The binder covers a mostly helical patch on the YkgJ family cysteine cluster protein from Fervidicoccus fontis, along with a neighboring strand and loop. The patch mixes aromatic and aliphatic side chains with acidic and basic ones.

Target sequence: MFKFNCLLCGAVCCTFKSEEESPLVFPWEKRRLERLNKSSMFEPYIIYKINNEEIGVLMYRWKIEGRCLFLNREGRCTIHNSKPLSCKMFPLIIGLDDFTLRVSADCEVVKNHINDLETSDPKSSFPAEYPHAMKVFELIIKYDREAKKKGWNREIFKKEYSAHRIIDIDNLIKI

Starting design, a helical minibinder of 71 residues: MSDDEDFVEILFEYLEEKLEAVKNAKTPEEYKKRFKRLRRFVKTMRNAAENHESKEALDDLSPFAEFLEEN

This is the structural model for those sequences.
């Protein structure tokens, strides 16, 4: 049975070819990463339209081009224990449109074992990552449910929202 | 506890939403896509219920998950 081990990978998951491959982080994770390195850059990604002037942000895109700011020369993450959940759960991902658990093919270890993984239980194949993926699922769905109750529509961030006031979701909703 | 009960209620609210989406599909292609999403969501729900150690949710979901795999 295949068992994933991040140490088998030469830090490919911390080197990004495009912004669309960069991790998504919750607002409190963004604030933590900013404190750890002020060069950290973020863009709203999953948002709720509150009204014509304000948006609530559920998740930011952590904008990393190429090599992650926290990747040392030995190919190790220097904030390993303080990584955002998206990094802790990689290569597991939660589809933000449908809230489903999936496995990213961007990981070389996953690519090399794709046939074995198609028939495996993700809890068994990714025991270290699985609890973090389930936490992300739980947080997303709890915030989304509360936003629905307030009548706020979930959207992907667009240029037209650049002038809107941005409010982090955890300042709008308590779960 | 209250948090576990609230989480399970949230899961079933989303399940109902996905069931309604399948029911309202207008073409065979929409139906197939929405049914796949429903099936994936139920698997994700079972995983989440296991992670929460919610036996009640697992007992409710297991027969339904088996039905979805058969159809």
């Amino acid at each position: 049975m295949f068992k994933f081990n991040c140490l088998l990978c030469g830090a490919v998951c911390c080197t990004f070819k495009s912004e669309e491959e960069s991790p998504l982080v919750f607002p409190w994770e963004k604030r933590r990463l900013e404190r750890l390195n002020k060069s950290s850059m973020f863009e709203p990604y999953i948002i709720y339209k509150i009204n014509n002037e304000e948006i609530g942000v559920l998740m930011y895109r952590w904008k990393i081009e190429g090599r992650c700011l926290f990747l040392n020369r030995e190919g190790r993450c220097t904030i390993h224990n303080s990584k955002p959940l998206s990094c802790k759960m990689f290569p597991l991902i939660i589809g933000l449109d449908d809230f489903t658990l999936r496995v990213s093919a961007d990981c070389e270890v996953v690519k090399n074992h794709i046939n074995d993984l198609e028939t495996s239980d993700p809890k068994s194949s990714f025991p270290a990552e699985y609890p973090h993926a389930m936490k992300v699922f739980e947080l997303i769905i709890k915030y989304d449910r509360e936003a629905k109750k307030k009548g706020w529509n979930r959207e992907i961030f667009k240029k037209e929202y650049s002038a809107h006031r941005i409010i982090d979701i955890d300042n709008l909703i308590k779960i | 506890m209250s948090d576990d009960e609230d989480f399970v209620e949230i899961l079933f609210e989303y399940l109902e939403e996905k069931l309604e989406a399948v029911k309202n599909a207008k073409t065979p292609e929409e139906y197939k896509k929405r049914f796949k999403r429903l099936r994936r969501f139920v698997k994700t729900m079972r995983n989440a219920a296991e992670n929460h150690e919610s036996k009640e949710a697992l007992d409710d979901l297991s027969p339904f998950a088996e039905f979805l795999e058969e159809n």

Every structure and binding outcome here is computed rather than measured.

Residues numbered 97 or higher in what follows belong to the target, and the rest to the binder. At the start, the binder's first helix lays Phe7, Ile10, Leu11 and Tyr14 along the target helix that carries Phe137, Ile141 and Arg145. Its second helix meets both that helix and the strand around Thr100. Each step makes one or two swaps in the baseline, meaning the best design so far.

Suppose F7V were present in the first helix. Would the design become a poorer binder of the target?

Result: Yes, a far poorer one by prediction, so Phe7 stays. Its ring rests against the target's Phe137, Glu138 and Lys142, whereas the valine variant cannot be placed reliably on the target. A short, branched side chain probably cannot cover that surface, and valine also suits a helix less well.

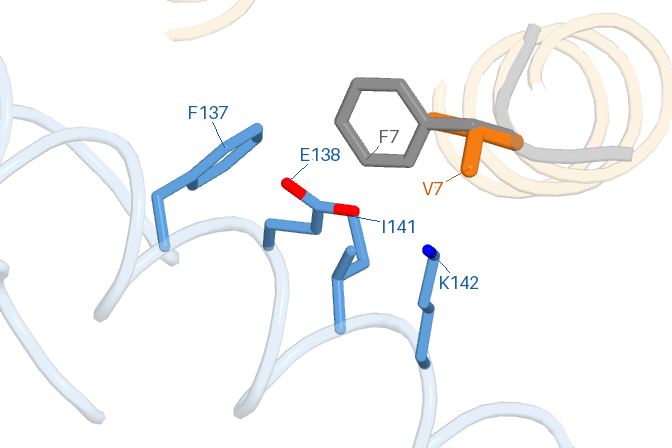
F7V laid onto the earlier design's pose, with the old side chain gray, the new one orange, and target Phe137, Glu138, Ile141 and Lys142 blue. These views use one predicted model apiece and draw its polar contacts as dashes; the text goes by what most predictions agree on, which may be fewer bonds.

Does the F41Y variant, altered in the second helix, retain less affinity for the target than the baseline?

Result: No, it is predicted to hold more, and it becomes the baseline. Phe41 touches the target's Phe99, Phe137 and Ile141, while Tyr41 keeps only Phe137. The added hydroxyl makes no evident hydrogen bond to the target, so the contacts leave this gain unexplained.

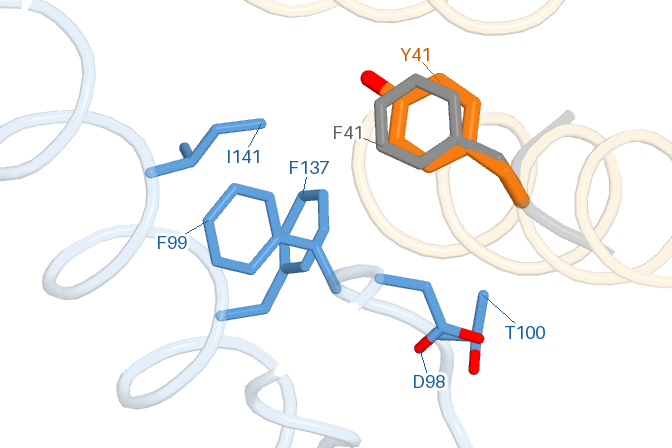
F41Y among target Asp98, Phe99, Thr100, Phe137 and Ile141.

Can you tell whether K18I, in the first helix, affects how the binder binds?

Result: It seems to: modelled binding weakens sharply, and Lys18 is kept. In the baseline, this lysine leans on the target's loop residue Asp98 and hydrogen bonds to its backbone. Isoleucine has no side-chain donor and makes no lasting contact. Tyr14 also loses contacts with Asp144 and Arg145, and new interactions from Glu17, Arg37 and Arg40 apparently fail to compensate.

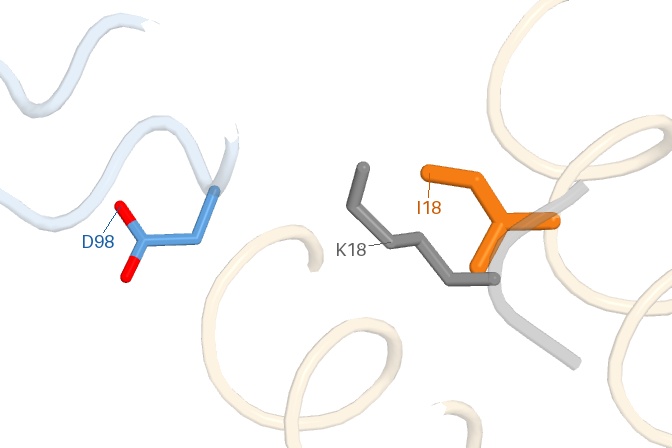
K18I beside target Asp98.

Any binding penalty from N47M and N51H together in the second helix?

Result: None; the prediction is a bonus, and both swaps join the baseline. Met47 gives up the asparagine's hydrogen bonds to the target's Tyr130, but still touches Tyr130 and Met134 and now reaches Leu101 and Pro122. His51 keeps the Met134 contact and adds Pro131, while Tyr41 picks up Phe99. Broader coverage of this largely nonpolar area plausibly helps, though neither swap can be credited alone.

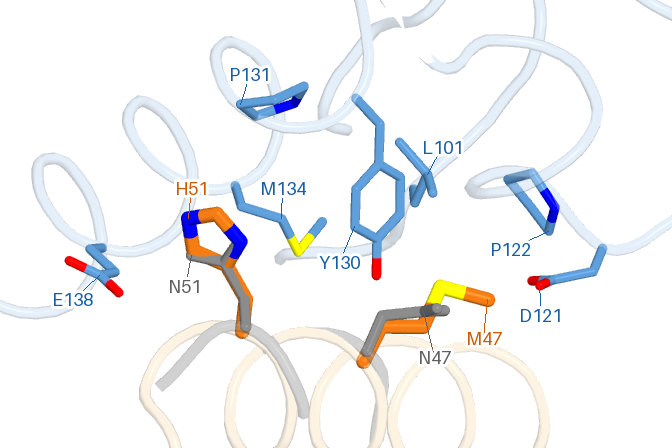
N47M and N51H with target residues including Leu101, Pro122, Tyr130, Pro131 and Met134.

Suppose the first helix carried Y14F. Would that make a poorer binder?

Result: Yes, a poorer one is predicted, so Tyr14 stays. Phenylalanine still lies against the target's Phe99, Ile141, Asp144 and Arg145, but loses Lys148 and the hydrogen bonds to Asp144 and the Arg145 backbone. Other links lapse too, including a salt bridge from Glu50 to Lys123. Since only a hydroxyl is removed, its polar bonding probably matters.

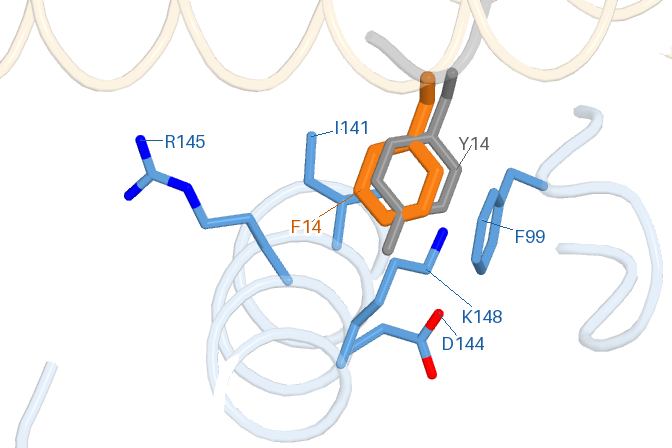
Y14F with target Phe99, Ile141, Asp144, Arg145 and Lys148.

Does the L11F variant, changed in the first helix, retain less affinity than the baseline?

Result: Yes, its predicted affinity is far lower, and Leu11 remains. Either side chain touches the target's Phe137, but with Phe11 present, neighboring Phe7 loses its own contact there. Met47 also parts from Met134, and Glu50 from Lys123. The larger ring may crowd a spot that leucine already fills.

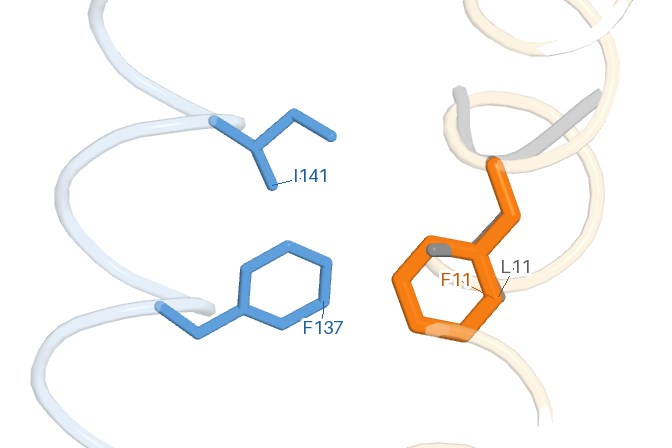
L11F next to target Phe137 and Ile141.

Would you say that Y14M affects how the binder binds the target?

Result: It seems to: computed binding weakens, and the baseline stands. Methionine preserves the tyrosine's nonpolar contacts with the target's Phe99 and Ile141, but none with Asp144, Arg145 or Lys148. Salt bridges from Asp3 to Lys142 and Glu50 to Lys123 also disappear. Nonpolar contact appears to be only part of this position's job.

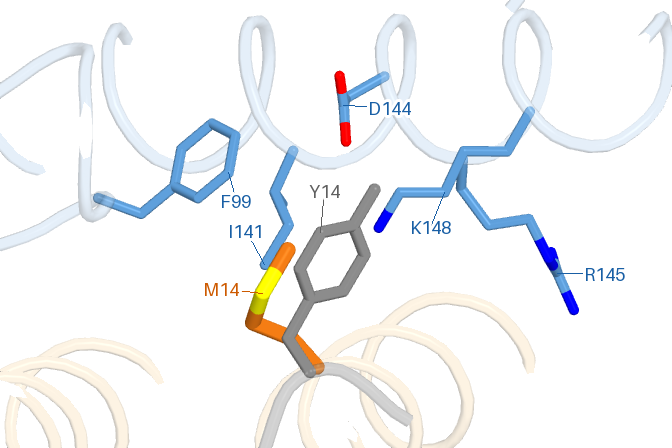
Y14M near target Phe99, Ile141, Asp144, Arg145 and Lys148.

Any binding penalty from K33R in the second helix plus E56Q in the third?

Result: None is predicted, and no bonus either, so neither is adopted. One swap preserves a positive charge and the other removes a negative one. Neither position has a lasting contact with the target before or after, which fits the outcome.

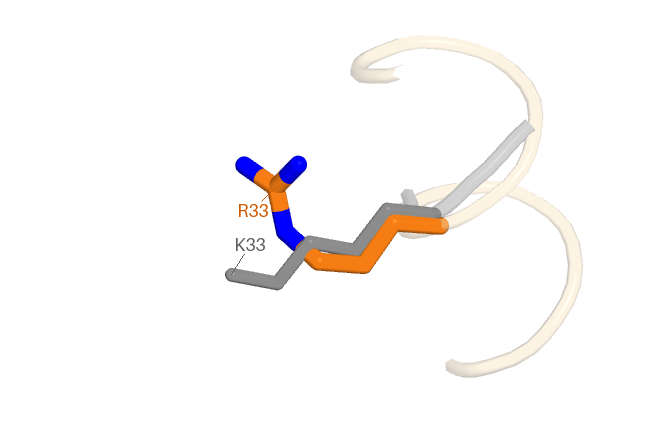
K33R, with no target residue close enough to be drawn.

Suppose F7L in the first helix came with R37Y in the second. Would the binder be poorer?

Result: Yes, it is predicted to be poorer, and both swaps are dropped. Leu7 keeps the target's Glu138 and Lys142 but misses Phe137. Tyr37 rests against Asp98, where arginine forms a salt bridge in the baseline. The lost aromatic contact, the lost charge pair or both could be responsible.

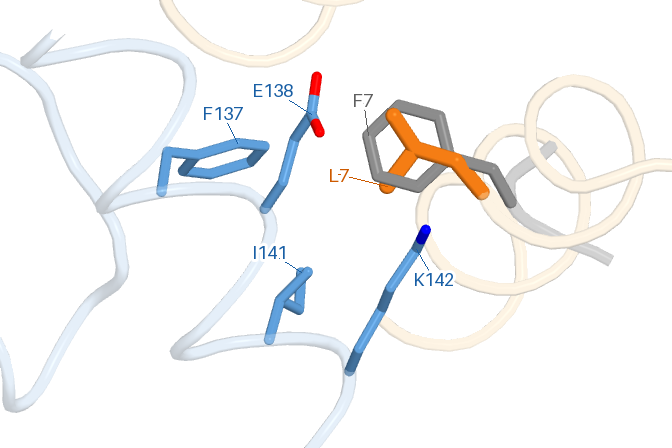
F7L facing target Phe137, Glu138, Ile141 and Lys142.

Does a variant with Y14F and K23E, both in the first helix, retain less affinity than the baseline?

Result: Yes, it is computed to retain less, so the baseline holds. Position 23 makes no steady contact with either charge. Phe14 again lacks the tyrosine's hydrogen bonds and its contact with the target's Lys148. Because Y14F also loses ground alone, it is the likelier cause.

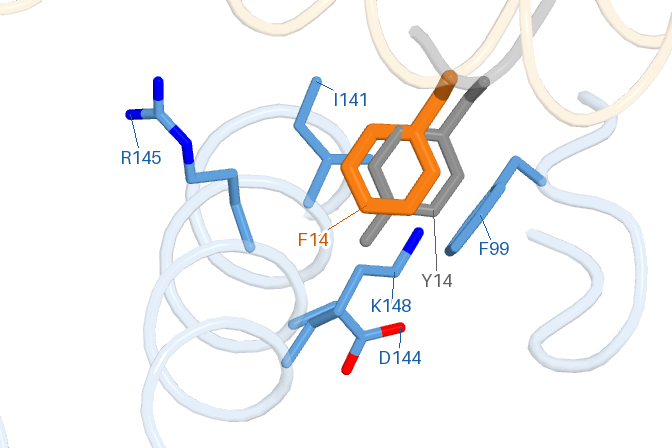
Y14F alongside target Phe99, Ile141, Asp144, Arg145 and Lys148.

Can you tell whether A48E, in the second helix, affects binding?

Result: It seems to: predicted binding weakens greatly, and Ala48 stays. Alanine's methyl group sits against the target's Phe137. Glutamate touches Met134 as well, but brings bulk and charge to a nonpolar surface, which is probably costly. Elsewhere, Thr44 loses its packing against Leu101, and the Asp3 and Glu50 salt bridges break.

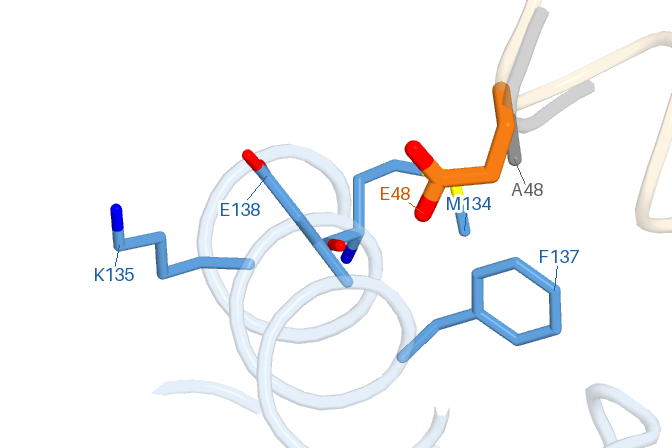
A48E with target Met134, Lys135, Phe137 and Glu138.

Any binding penalty from H52K in the second helix?

Result: None, and no bonus either, according to the prediction, so His52 remains. Its hydrogen bond to the target's Glu138 becomes a salt bridge with lysine, but the new positive charge also lies near Lys142. Attraction and repulsion may roughly cancel. The Thr44 packing on Leu101 and the Glu50 salt bridge vanish here too, so those losses need not signal harm.

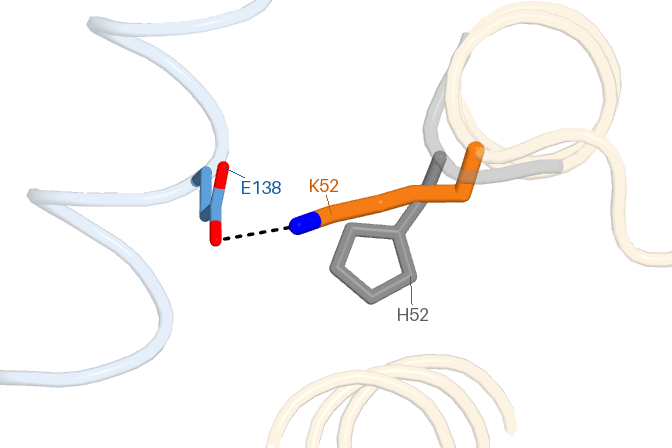
H52K beside target Glu138.

Suppose F7H were present. Would this design become a poorer binder?

Result: Yes, a far poorer one as modelled, and Phe7 is retained. Histidine touches the same target residues, Phe137, Glu138 and Lys142, although Asp3 loses Lys142 and His52 loses its hydrogen bond to Glu138. This ring is smaller and more polar. Together with the valine and leucine variants, it suggests that the position needs a large, nonpolar ring.

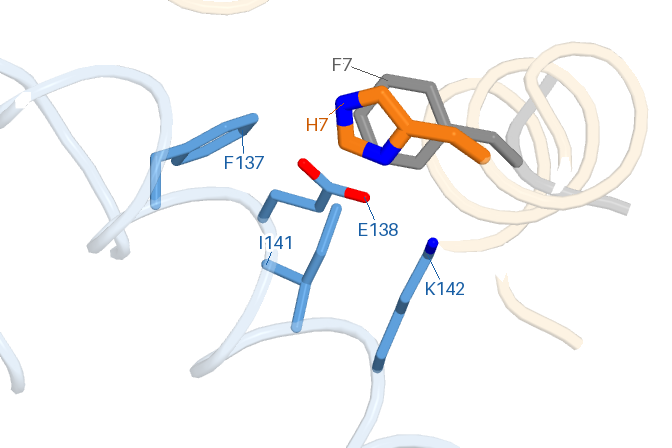
F7H among target Phe137, Glu138, Ile141 and Lys142.

Does the D3E variant, altered early in the first helix, retain less affinity than the baseline?

Result: No, its expected affinity is about the same, and Asp3 stays. The longer glutamate keeps the charge but forms no steady salt bridge to the target's Lys142. That pairing seems to contribute little, as is common for charges exposed to water.

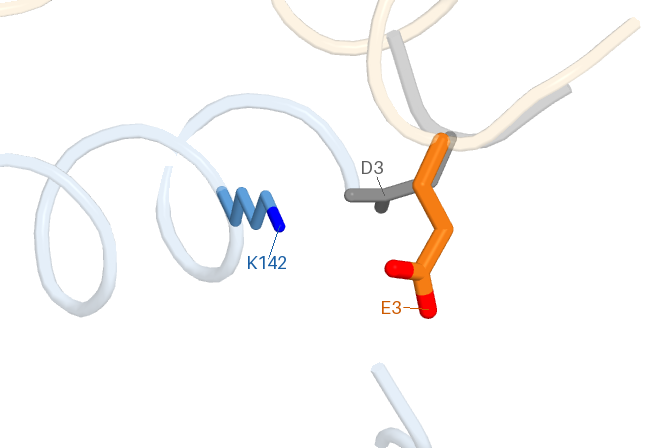
D3E near target Lys142.

Would you say that Y14L affects how the binder holds the target?

Result: It seems to: binding is predicted to weaken, so the swap is set aside. Like methionine, leucine touches the target's Phe99 and Ile141 while giving up Asp144, Arg145 and Lys148. Phe7 gains a contact with Ile141, but that apparently cannot replace the tyrosine's polar links.

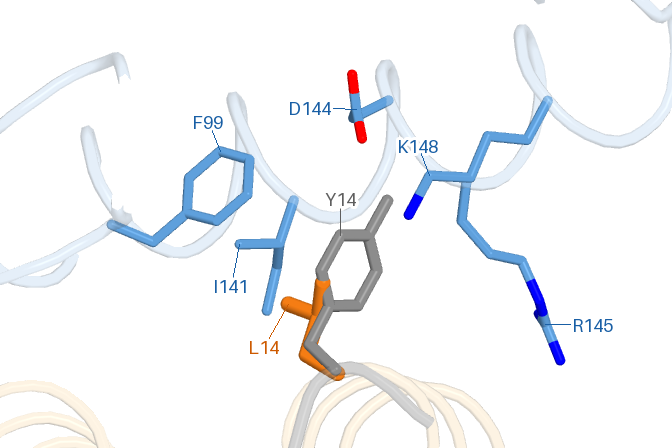
Y14L with target Phe99, Ile141, Asp144, Arg145 and Lys148.

Any binding penalty from V8A in the first helix combined with V42A in the second?

Result: None is computed, nor any bonus, and both valines remain. Neither position steadily touches the target as valine or alanine. Tyr41 gains Ile141, while Met47 loses Met134 and Glu50 loses Lys123, shifts with little apparent net effect.

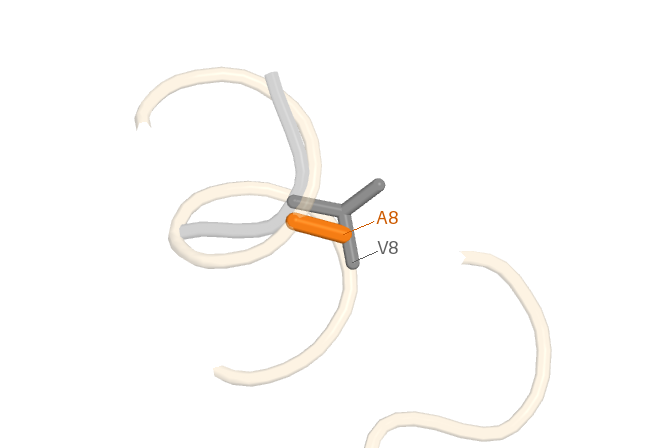
V8A, with no target residue near enough to show.

Suppose Y14K in the first helix were paired with R40K in the second. Would the binder be poorer?

Result: No, it is predicted to be about as good as before, and the baseline is unchanged. Lys14 touches the target's Phe99 and Ile141 and replaces the hydrogen bond to Asp144 with a salt bridge, though it loses Arg145 and Lys148. Lys40 keeps the Thr100 contact without the arginine's close approach to the like-charged Arg102. Lysine may be a fair substitute for tyrosine, or reduced repulsion at position 40 may offset a loss; this step cannot separate the two.

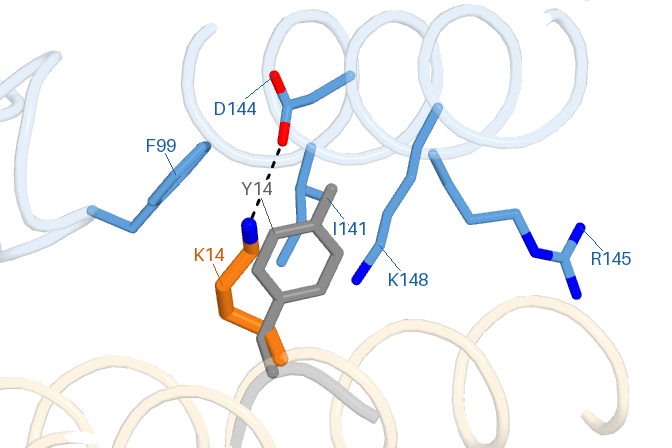
Y14K facing target Phe99, Ile141, Asp144, Arg145 and Lys148.

The best design overall carries F41Y, N47M and N51H. It is predicted to bind far better than the starting design, with a confidently modelled interface.

Final sequence: MSDDEDFVEILFEYLEEKLEAVKNAKTPEEYKKRFKRLRRYVKTMRMAAEHHESKEALDDLSPFAEFLEEN

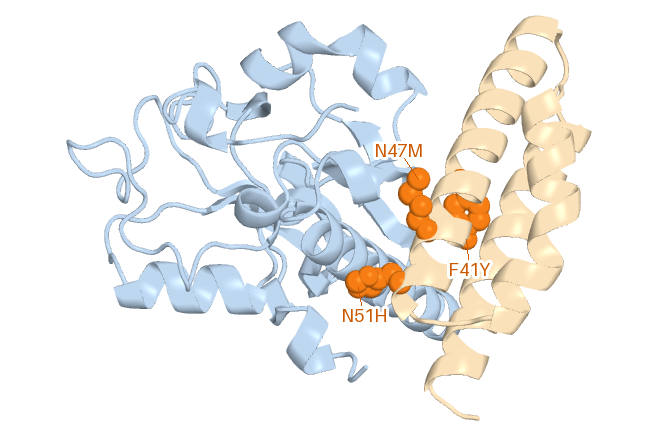
The whole final complex, with the target pale blue, the binder pale orange, and the side chains from F41Y, N47M and N51H as orange spheres.

For this target, the predictions favor a closely fitted nonpolar center around its Phe137, formed by a phenyl ring at binder position 7, leucine at 11 and a small alanine at 48. Position 14 appears to need both nonpolar contact with Phe99 and Ile141 and a polar tip for Asp144, as tyrosine provides. Lysine at 18 supplies a hydrogen bond to the loop at Asp98. On the second helix, the predictions prefer tyrosine to phenylalanine at 41, and favor Met47 with His51 over the area around Tyr130, Pro131 and Met134.

The salt bridges from Asp3 and Glu50 look dispensable, and position 52 accepts histidine or lysine. The changes to avoid, by these predictions, are a smaller or more polar residue at 7, a bulky ring at 11, a purely nonpolar side chain at 14 or 18, and a larger, charged one at 48.